Q: The target is an ABM domain-containing protein from Actinomycetota, or possibly one domain of it: MSESTAFRVMLRMQIKPGMEQDFERVWLEVGDSVTSHPANLGQWLSRSDEEGVYYIVSDWVSEPLFREFETSDRHLQHRQQLHPYRSGGSMTTMHVVAHLRGDGADVTHREWEAAR

The starting binder is a 93-residue miniprotein: MVYRPKTKEEGIEALEELIELYDNAPLPDPKDVRSIMESLLNFPDEEIREIASDILEELDAAGPNPSPYQVYMMLSDNIVEGFKRRKEILENA

Folding the sequences together gives this model.
């Protein structure tokens, strides 16, 4: 599999006021339910400049393998764990056509690991 | 299956179904959500019609076959609370 053919899911998450830090903690705690799937290439949680808004980017080997996870009982359970924190959102999908790895990637990866 | 409420009571039942779908964070069947929203376009409450129209526009923008997860992501607490509030008003009318 080439990174240039990855399937990317981007979720916009509106988080209930005052629950942002709890949401960040829970997202990290339950994220293994997603990243342990053999087709998941990783995911990111980002705070937006929009108040209370987060973006989750989740990369997958292929769209069919993401759709298998999407309809699974594991995803239902994962979704139920995050549902109490969200007040809204949206989902956009895209196909990654190219990736250029930067020299700083190893440092950034270590810092995400430590934040667990 | 197309769900088309024709009375106030059927409209209330449609709202209850949607609220339950959201609160339990299930994988909603996109066809059921679309059917419910389409039936609400003619419902005699302007706020409900506006919400239904907005969701139908999002469903159309997602393409011909939005996934159940994509449909779940379109729903929000504000939308669901609006449905709950309008349901209560209709029940008391």
């Amino acid at each position: 599999m080439s990174e240039s053919t990855a399937f990317r899911v981007m979720l916009r998450m509106q988080i209930k006021p005052g629950m942002e830090q709890d949401f960040e903690r829970v997202w990290l705690e339950v994220g293994d339910s997603v990243t342990s799937h053999p087709a998941n290439l990783g995911q990111w949680l980002s705070r937006s400049d929009e108040e209370g808004v987060y973006y989750i980017v989740s990369d997958w080997v292929s769209e069919p393998l993401f759709r298998e996870f999407e309809t699974s009982d594991r995803h239902l359970q994962h979704r139920q764990q995050l549902h109490p924190y969200r007040s809204g959102g949206s989902m956009t999908t895209m196909h990654v056509v190219a990736h250029l790895r930067g020299d700083g990637a190893d440092v950034t990866h270590r810092e995400w690991e430590a934040a667990r | 299956m197309v769900y088309r409420p024709k009375t106030k009571e059927e409209g209330i039942e449609a709202l209850e179904e949607l609220i339950e779908l959201y609160d339990n964070a299930p994988l909603p069947d996109p066809k059921d959500v679309r059917s419910i929203m389409e039936s609400l376009l003619n419902f005699p409450d302007e706020e409900i019609r506006e919400i239904a129209s907005d969701i139908l526009e999002e469903l159309d923008a997602a393409g011909p076959n939005p996934s159940p997860y994509q449909v779940y992501m379109m729903l929000s607490d504000n939308i669901v609370e609006g449905f709950k509030r309008r349901k209560e008003i209709l029940e008391n009318a």

Where do they meet?

A: On the target's helices, around Glu70, Arg79 and His83, and its neighboring strands, around Leu11, Met13 and Met91. The binder presents its fourth helix and flanking residues, plus the stretch from Tyr22 to Leu27. All structures here are predicted, and the binding outcomes are computed from them rather than measured.

Q: Binder Tyr22 and Tyr72 both touch target His83 and Arg86, Leu27 meets target Thr71 and Arg79, and Met74 grazes target Gly89. Can Y22L, L27V, Y72R and M74Y be regarded as beneficial?

A: No, they are predicted to be highly detrimental, leaving no reliable binding mode. Two aromatic contacts go, and arginine may be repelled by the target's arginines.

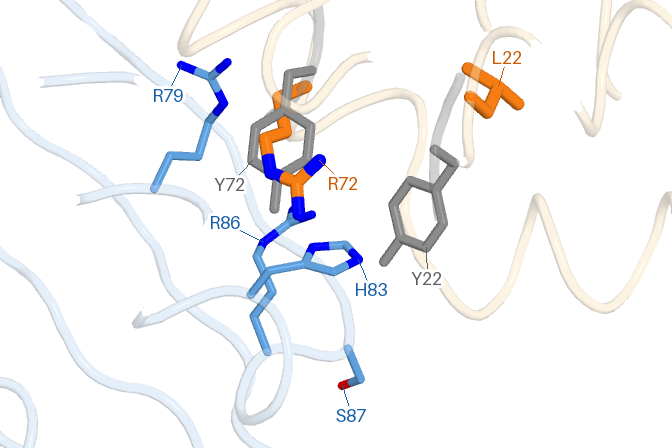
Y72R and Y22L laid onto the earlier pose near target Arg79, His83 and Arg86, with old side chains gray, new ones orange and target residues blue. In every panel, a dashed line is a polar contact in that particular model; the description keeps to bonds found in a majority of the models.

Q: Binder Gln70 touches target Met91, Tyr72 hydrogen-bonds to target His83, Leu75's backbone binds target Arg86, and Ser76 brushes target Ser87 and Gly88. True or false: Q70E, Y72H, L75M and S76F would boost predicted affinity.

A: False; it drops sharply, and placement becomes uncertain. Histidine may not span tyrosine's site, though any of the four could be responsible.

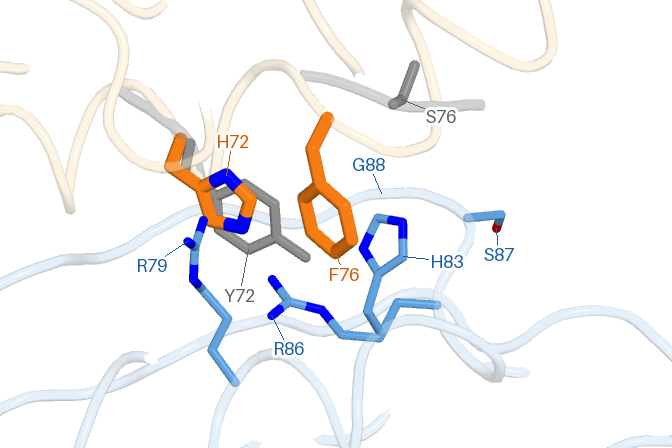
Y72H and S76F near target His83, Arg86, Ser87 and Gly88.

Q: Binder Tyr69 lies against target Leu11, Glu70, His75, Arg79 and Met91, and Met73 reaches target Leu11, Met13 and Gly89 through Met91. Are Y69F and M73T deleterious?

A: No; they are predicted to be advantageous, and this design becomes the running best. Phe69 keeps the same neighbors, while Thr73 retains target Ser90, Met91 and a backbone bond to Arg86. Binder Tyr22 loses its bond to target Arg86, and Asp77 its salt bridge to target Lys16. Shedding a hydroxyl may suit position 69's partly greasy pocket, but the contacts don't explain the gain.

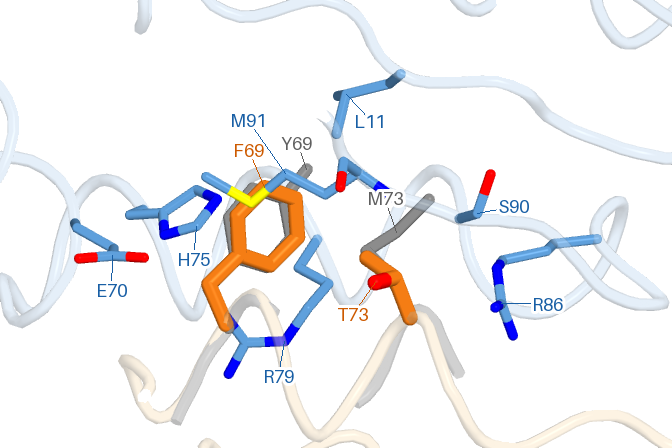
M73T and Y69F near target Leu11, Arg79, Ser90 and Met91.

Q: Binder Tyr72 rests against target Arg79, His83 and Arg86, while Val80 has no lasting contact. What's the outcome of Y72F with V80A?

A: A large predicted reduction, with no dependable pose. Phenylalanine lacks the hydroxyl that probably bonds to target His83, although Ala80 might also loosen the binder's fold.

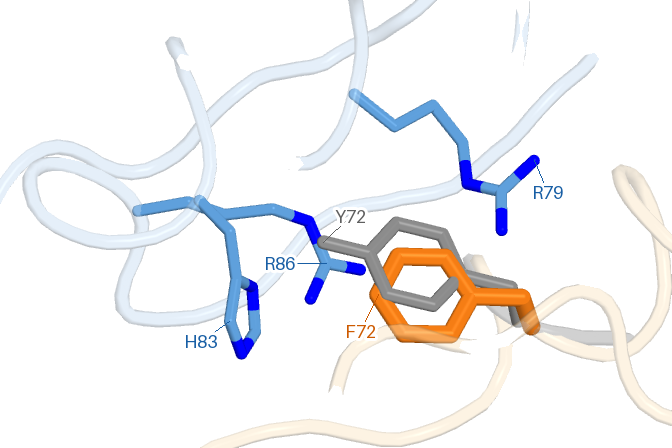
Y72F beside target Arg79, His83 and Arg86.

Q: Binder Ala25 touches target His83 and bonds to target Arg79 through its backbone, and Pro26 skims target Leu76 and Arg79. If we make A25W and P26M, do we lose affinity?

A: No, predicted affinity is about level, and the running best stands. Trp25 adds target Gln80 and Met26 settles against target Leu76, but binder Tyr72 loses touch with target Arg86. This edge seems to accept bulk without rewarding it.

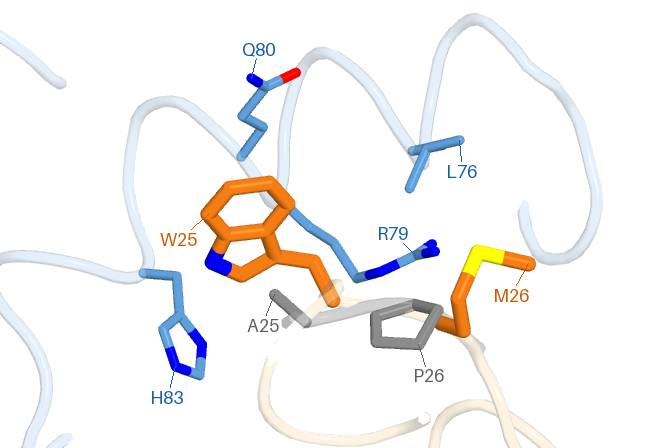
A25W and P26M near target Leu76, Arg79, Gln80 and His83.

Q: Binder Gln70 leans on target Met91, and Leu75's backbone bonds to target Arg86. Can Q70N and L75Q be regarded as beneficial?

A: No, they are computed to be very detrimental, with no convincing complex. Asparagine may be too short, and a polar residue at 75 could unsettle the loop.

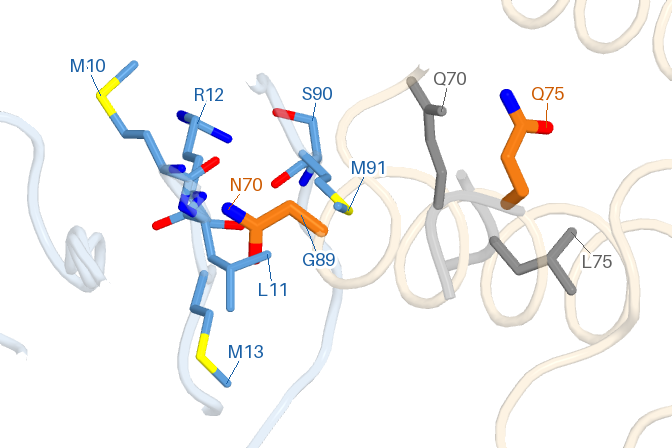
Q70N and L75Q laid onto the earlier pose near target Leu11, Met13 and Met91.

Q: Binder Ala25 sits by target Arg79 and His83, and Leu27 by target Thr71 and Arg79. True or false: A25E and L27R would boost predicted affinity.

A: False; it falls steeply, and the binder finds no settled position. Arg27 would put positive charge beside target Arg79, a plausible cause, though Glu25 may contribute.

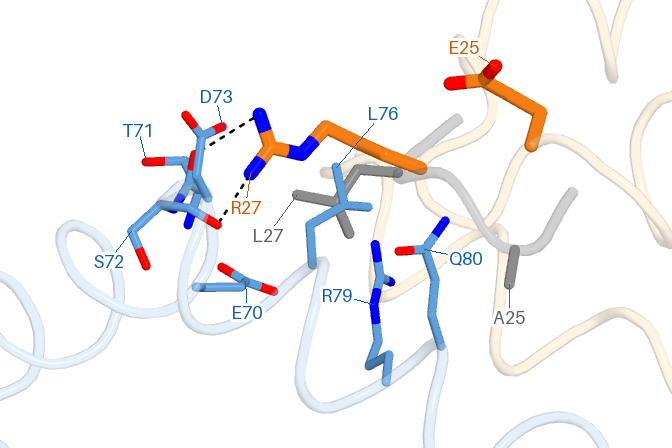
L27R and A25E near target Thr71, Leu76 and Arg79.

Q: Binder Leu27 touches target Thr71 and Arg79, and Phe69 fills the pocket by target Leu11 and Met91. Are L27I and F69P deleterious?

A: Yes, in the prediction. The binder docks differently, with Ile27 against target Leu76 and Pro69 against target Thr71 and Leu76. Proline probably cannot fill the space the ring occupied.

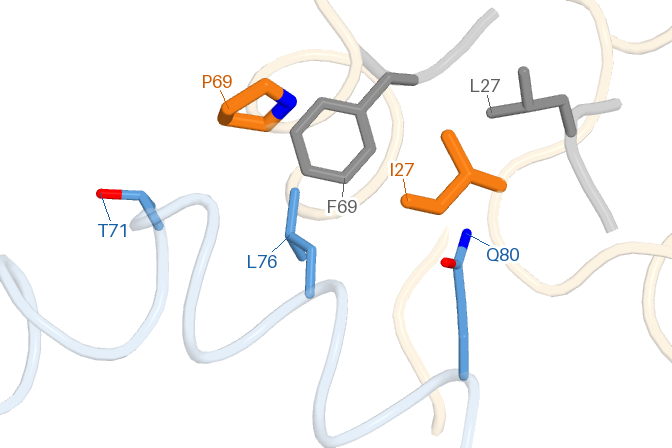
F69P and L27I near target Thr71, Leu76 and Gln80, with the old binder laid onto the new pose.

Q: Binder Phe69 and Tyr72 both contact target Arg79, and Tyr72 bonds to target His83. What's the outcome of F69Y with Y72F?

A: A large predicted reduction, without a trustworthy pose. The starting design docked with Tyr69, and both designs carrying Y72F lose their pose, so suspicion falls on Tyr72's missing hydroxyl.

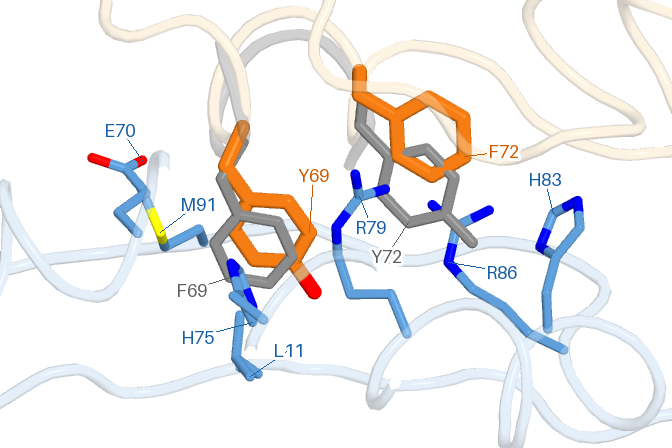
F69Y and Y72F near target Glu70, Arg79, His83 and Met91.

Q: Binder Asp23 only brushes target His83, and Gln70 touches target Met91. If we make D23S and Q70L, do we lose affinity?

A: Yes, predicted affinity plunges, and docking is unresolved. Glutamate, asparagine and leucine at 70 have all accompanied this result, hinting that glutamine's length and neutral amide both matter.

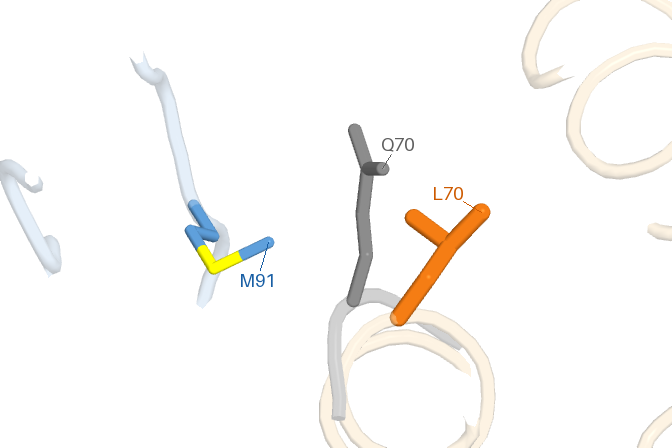
Q70L beside target Met91.

Q: Binder Pro26 grazes target Leu76 and Arg79, and Thr73 touches target Ser90 and Met91. Can P26G and T73M be regarded as beneficial?

A: Yes, they bring a large predicted gain and a new running best. The restored Met73 reaches target Leu11 and Met13 and forms backbone bonds with target Gly89 and Ser90. Gly26 still makes little contact, but binder Asn24's backbone now bonds to target Gln80 and Tyr22 regains target Arg86, while Leu27 leaves target Thr71. Methionine probably fills the hydrophobic patch better, and glycine may let the loop settle.

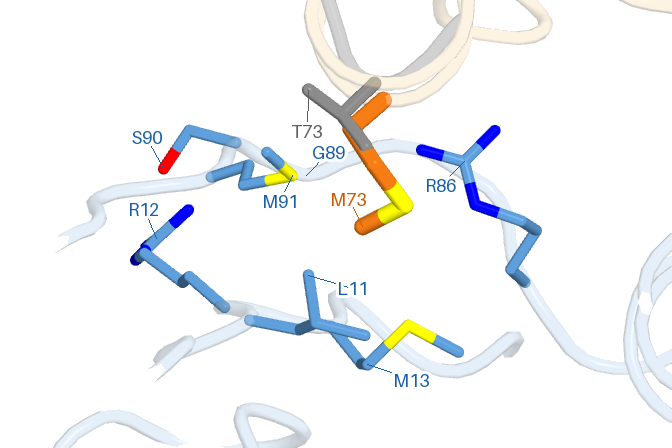
T73M near target Leu11, Met13, Gly89, Ser90 and Met91.

Q: Binder Leu27 touches target Arg79, Ser67 bonds to target Glu70, Tyr72 holds target His83, and Met73 covers target Leu11 and Met13. True or false: L27F, S67V, Y72M and M73F would boost predicted affinity.

A: False; it goes down greatly. Phe27 and Val67 touch target Glu70 and Phe73 still covers the strands, but Met72 scarcely reaches target Arg86. Greasy contacts apparently cannot replace the lost side-chain hydrogen bonds.

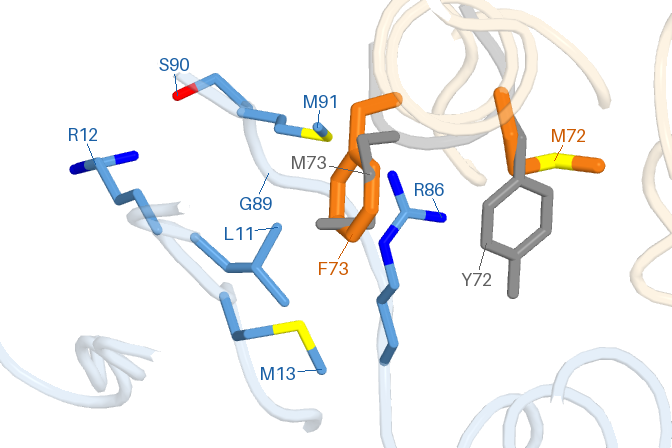
M73F and Y72M near target Leu11, Met13, Arg86 and Met91.

Q: Binder Tyr72 spans target Arg79, His83 and Arg86, and Asp77 lies against target Ser87. Are Y72E and D77S deleterious?

A: Yes, they are predicted to be. Glu72 forms a salt bridge with target Arg86, and Ser77 keeps the backbone bond to target Ser87. However, position 72 loses target Arg79 and His83, and binder Tyr22 loses its Arg86 bond. One charge pair seems a poor substitute for the tyrosine.

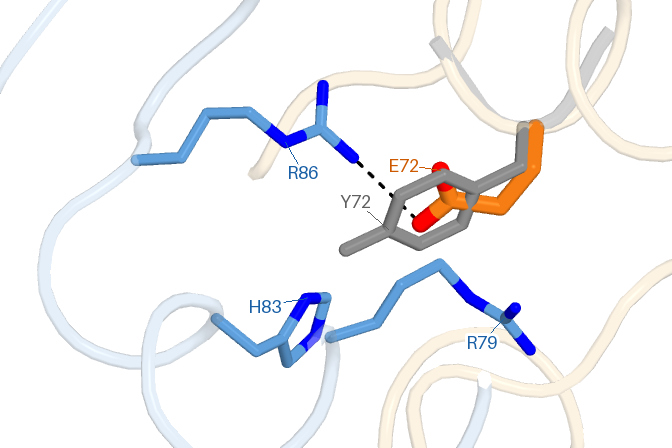
Y72E beside target Arg79, His83 and Arg86.

Q: Binder Glu16, Leu21, Lys31 and Ile79 have no persistent target contacts. What's the outcome of E16Q, L21I, K31E and I79S?

A: A predicted improvement, and all four join the running best. None engages the target, though binder Met73 gains target Gly89. The contacts offer little explanation; the effect may come through the binder's own fold.

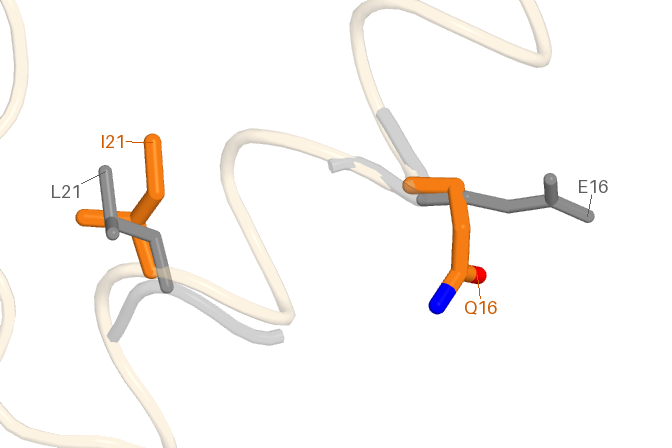
E16Q and L21I, with no target residue close enough to draw.

Q: Binder Ala25 nestles against target Arg79, Gln80 and His83, and Asp77 now has its salt bridge to target Lys16 again. If we make A25S and D77A, do we lose affinity?

A: Yes, predicted affinity falls a long way. Ser25 loses target His83, Ala77 loses the salt bridge, and binder Asn24 releases target Gln80. Weakening both edges of the interface together probably explains it.

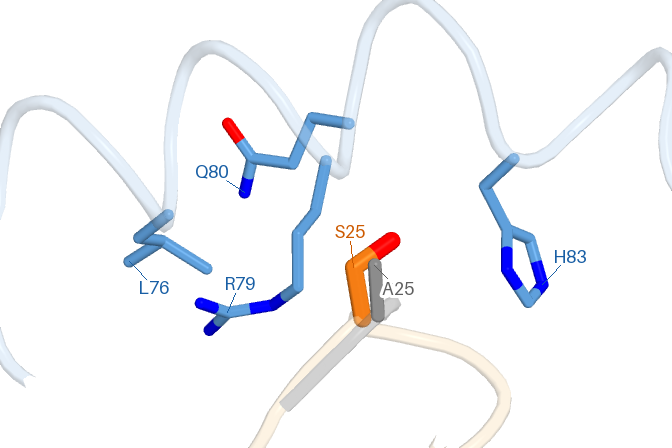
A25S near target Arg79, Gln80 and His83.

Q: Binder Asn24's backbone bonds to target Gln80, and Phe69's pocket now includes target Phe66. Can N24T and F69Y be regarded as beneficial?

A: No, they are predicted to be inconsequential and are not carried forward. Thr24 keeps the backbone bond and Tyr69 keeps every neighbor, suggesting that the ring matters more here than the hydroxyl.

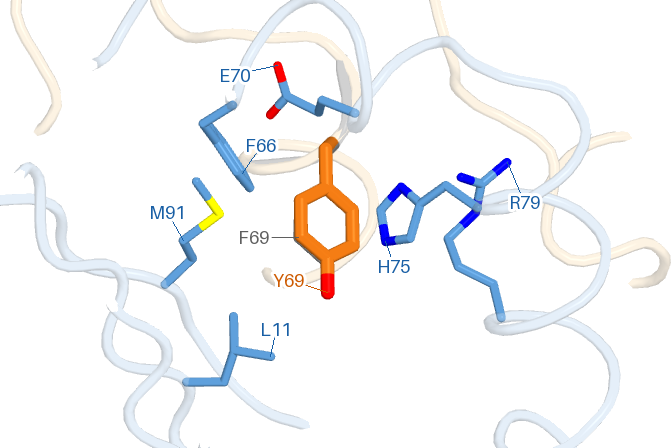
F69Y among target Leu11, Phe66, Glu70, His75, Arg79 and Met91.

Q: Binder Asn24, Ala25 and Leu27 line the target helix bearing Arg79 and Gln80, and Asp77 holds target Lys16 and Ser87. True or false: N24Q, A25M, L27F and D77F would boost predicted affinity.

A: False; it decreases greatly. Met25 stays against target Gln80 and His83, and Phe27 adds target Thr71. But Gln24 disengages, Phe77 gives up the salt bridge and backbone bond, and binder Tyr22 and Ser67 lose hydrogen bonds. The added bulk may displace these polar contacts.

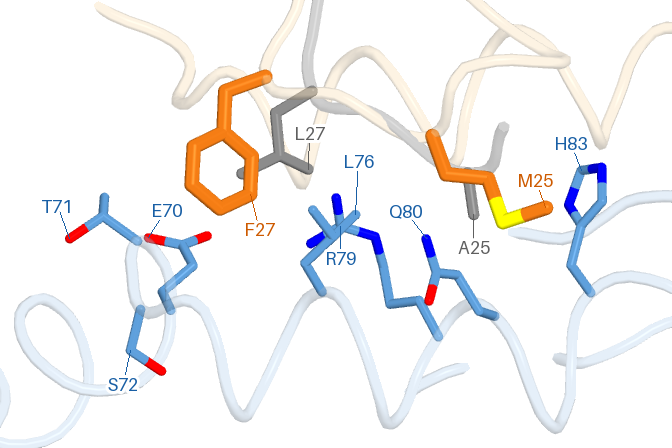
A25M and L27F near target Thr71, Arg79, Gln80 and His83.

Q: Which design is best overall?

A: The one carrying E16Q, L21I, P26G, K31E, Y69F and I79S, with a confidently modelled interface and far better predicted binding than the start: MVYRPKTKEEGIEALQELIEIYDNAGLPDPEDVRSIMESLLNFPDEEIREIASDILEELDAAGPNPSPFQVYMMLSDNSVEGFKRRKEILENA

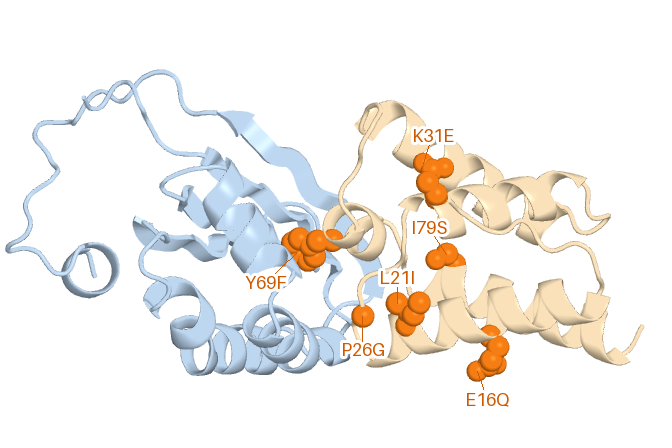
The final complex, target pale blue and binder pale orange, with side chains that differ from the start as orange spheres.

Q: What does this target want from a binder?

A: Substitutions always came in groups, so individual roles are inferred. The predictions favor an aromatic ring at binder position 69, either phenylalanine or tyrosine, and methionine at 73, covering target Leu11, Met13 and Met91. They favor tyrosine at 72 against target Arg79, His83 and Arg86, where every design with a replacement fared worse, and glutamine at 70, which in the final design bonds to the backbone of target Met91.

Around that core, they favor keeping binder Tyr22 by target His83 and Arg86, Leu27 by Arg79, Ser67 by Arg67 and Glu70, and Asp77 by Lys16 and Ser87. The best design also has glycine at 26 and backbone hydrogen bonds from positions 24, 25 and 75. The predictions argue against proline at 69, positive charge near the target's arginines, and trading hydrogen bonds for hydrophobic bulk.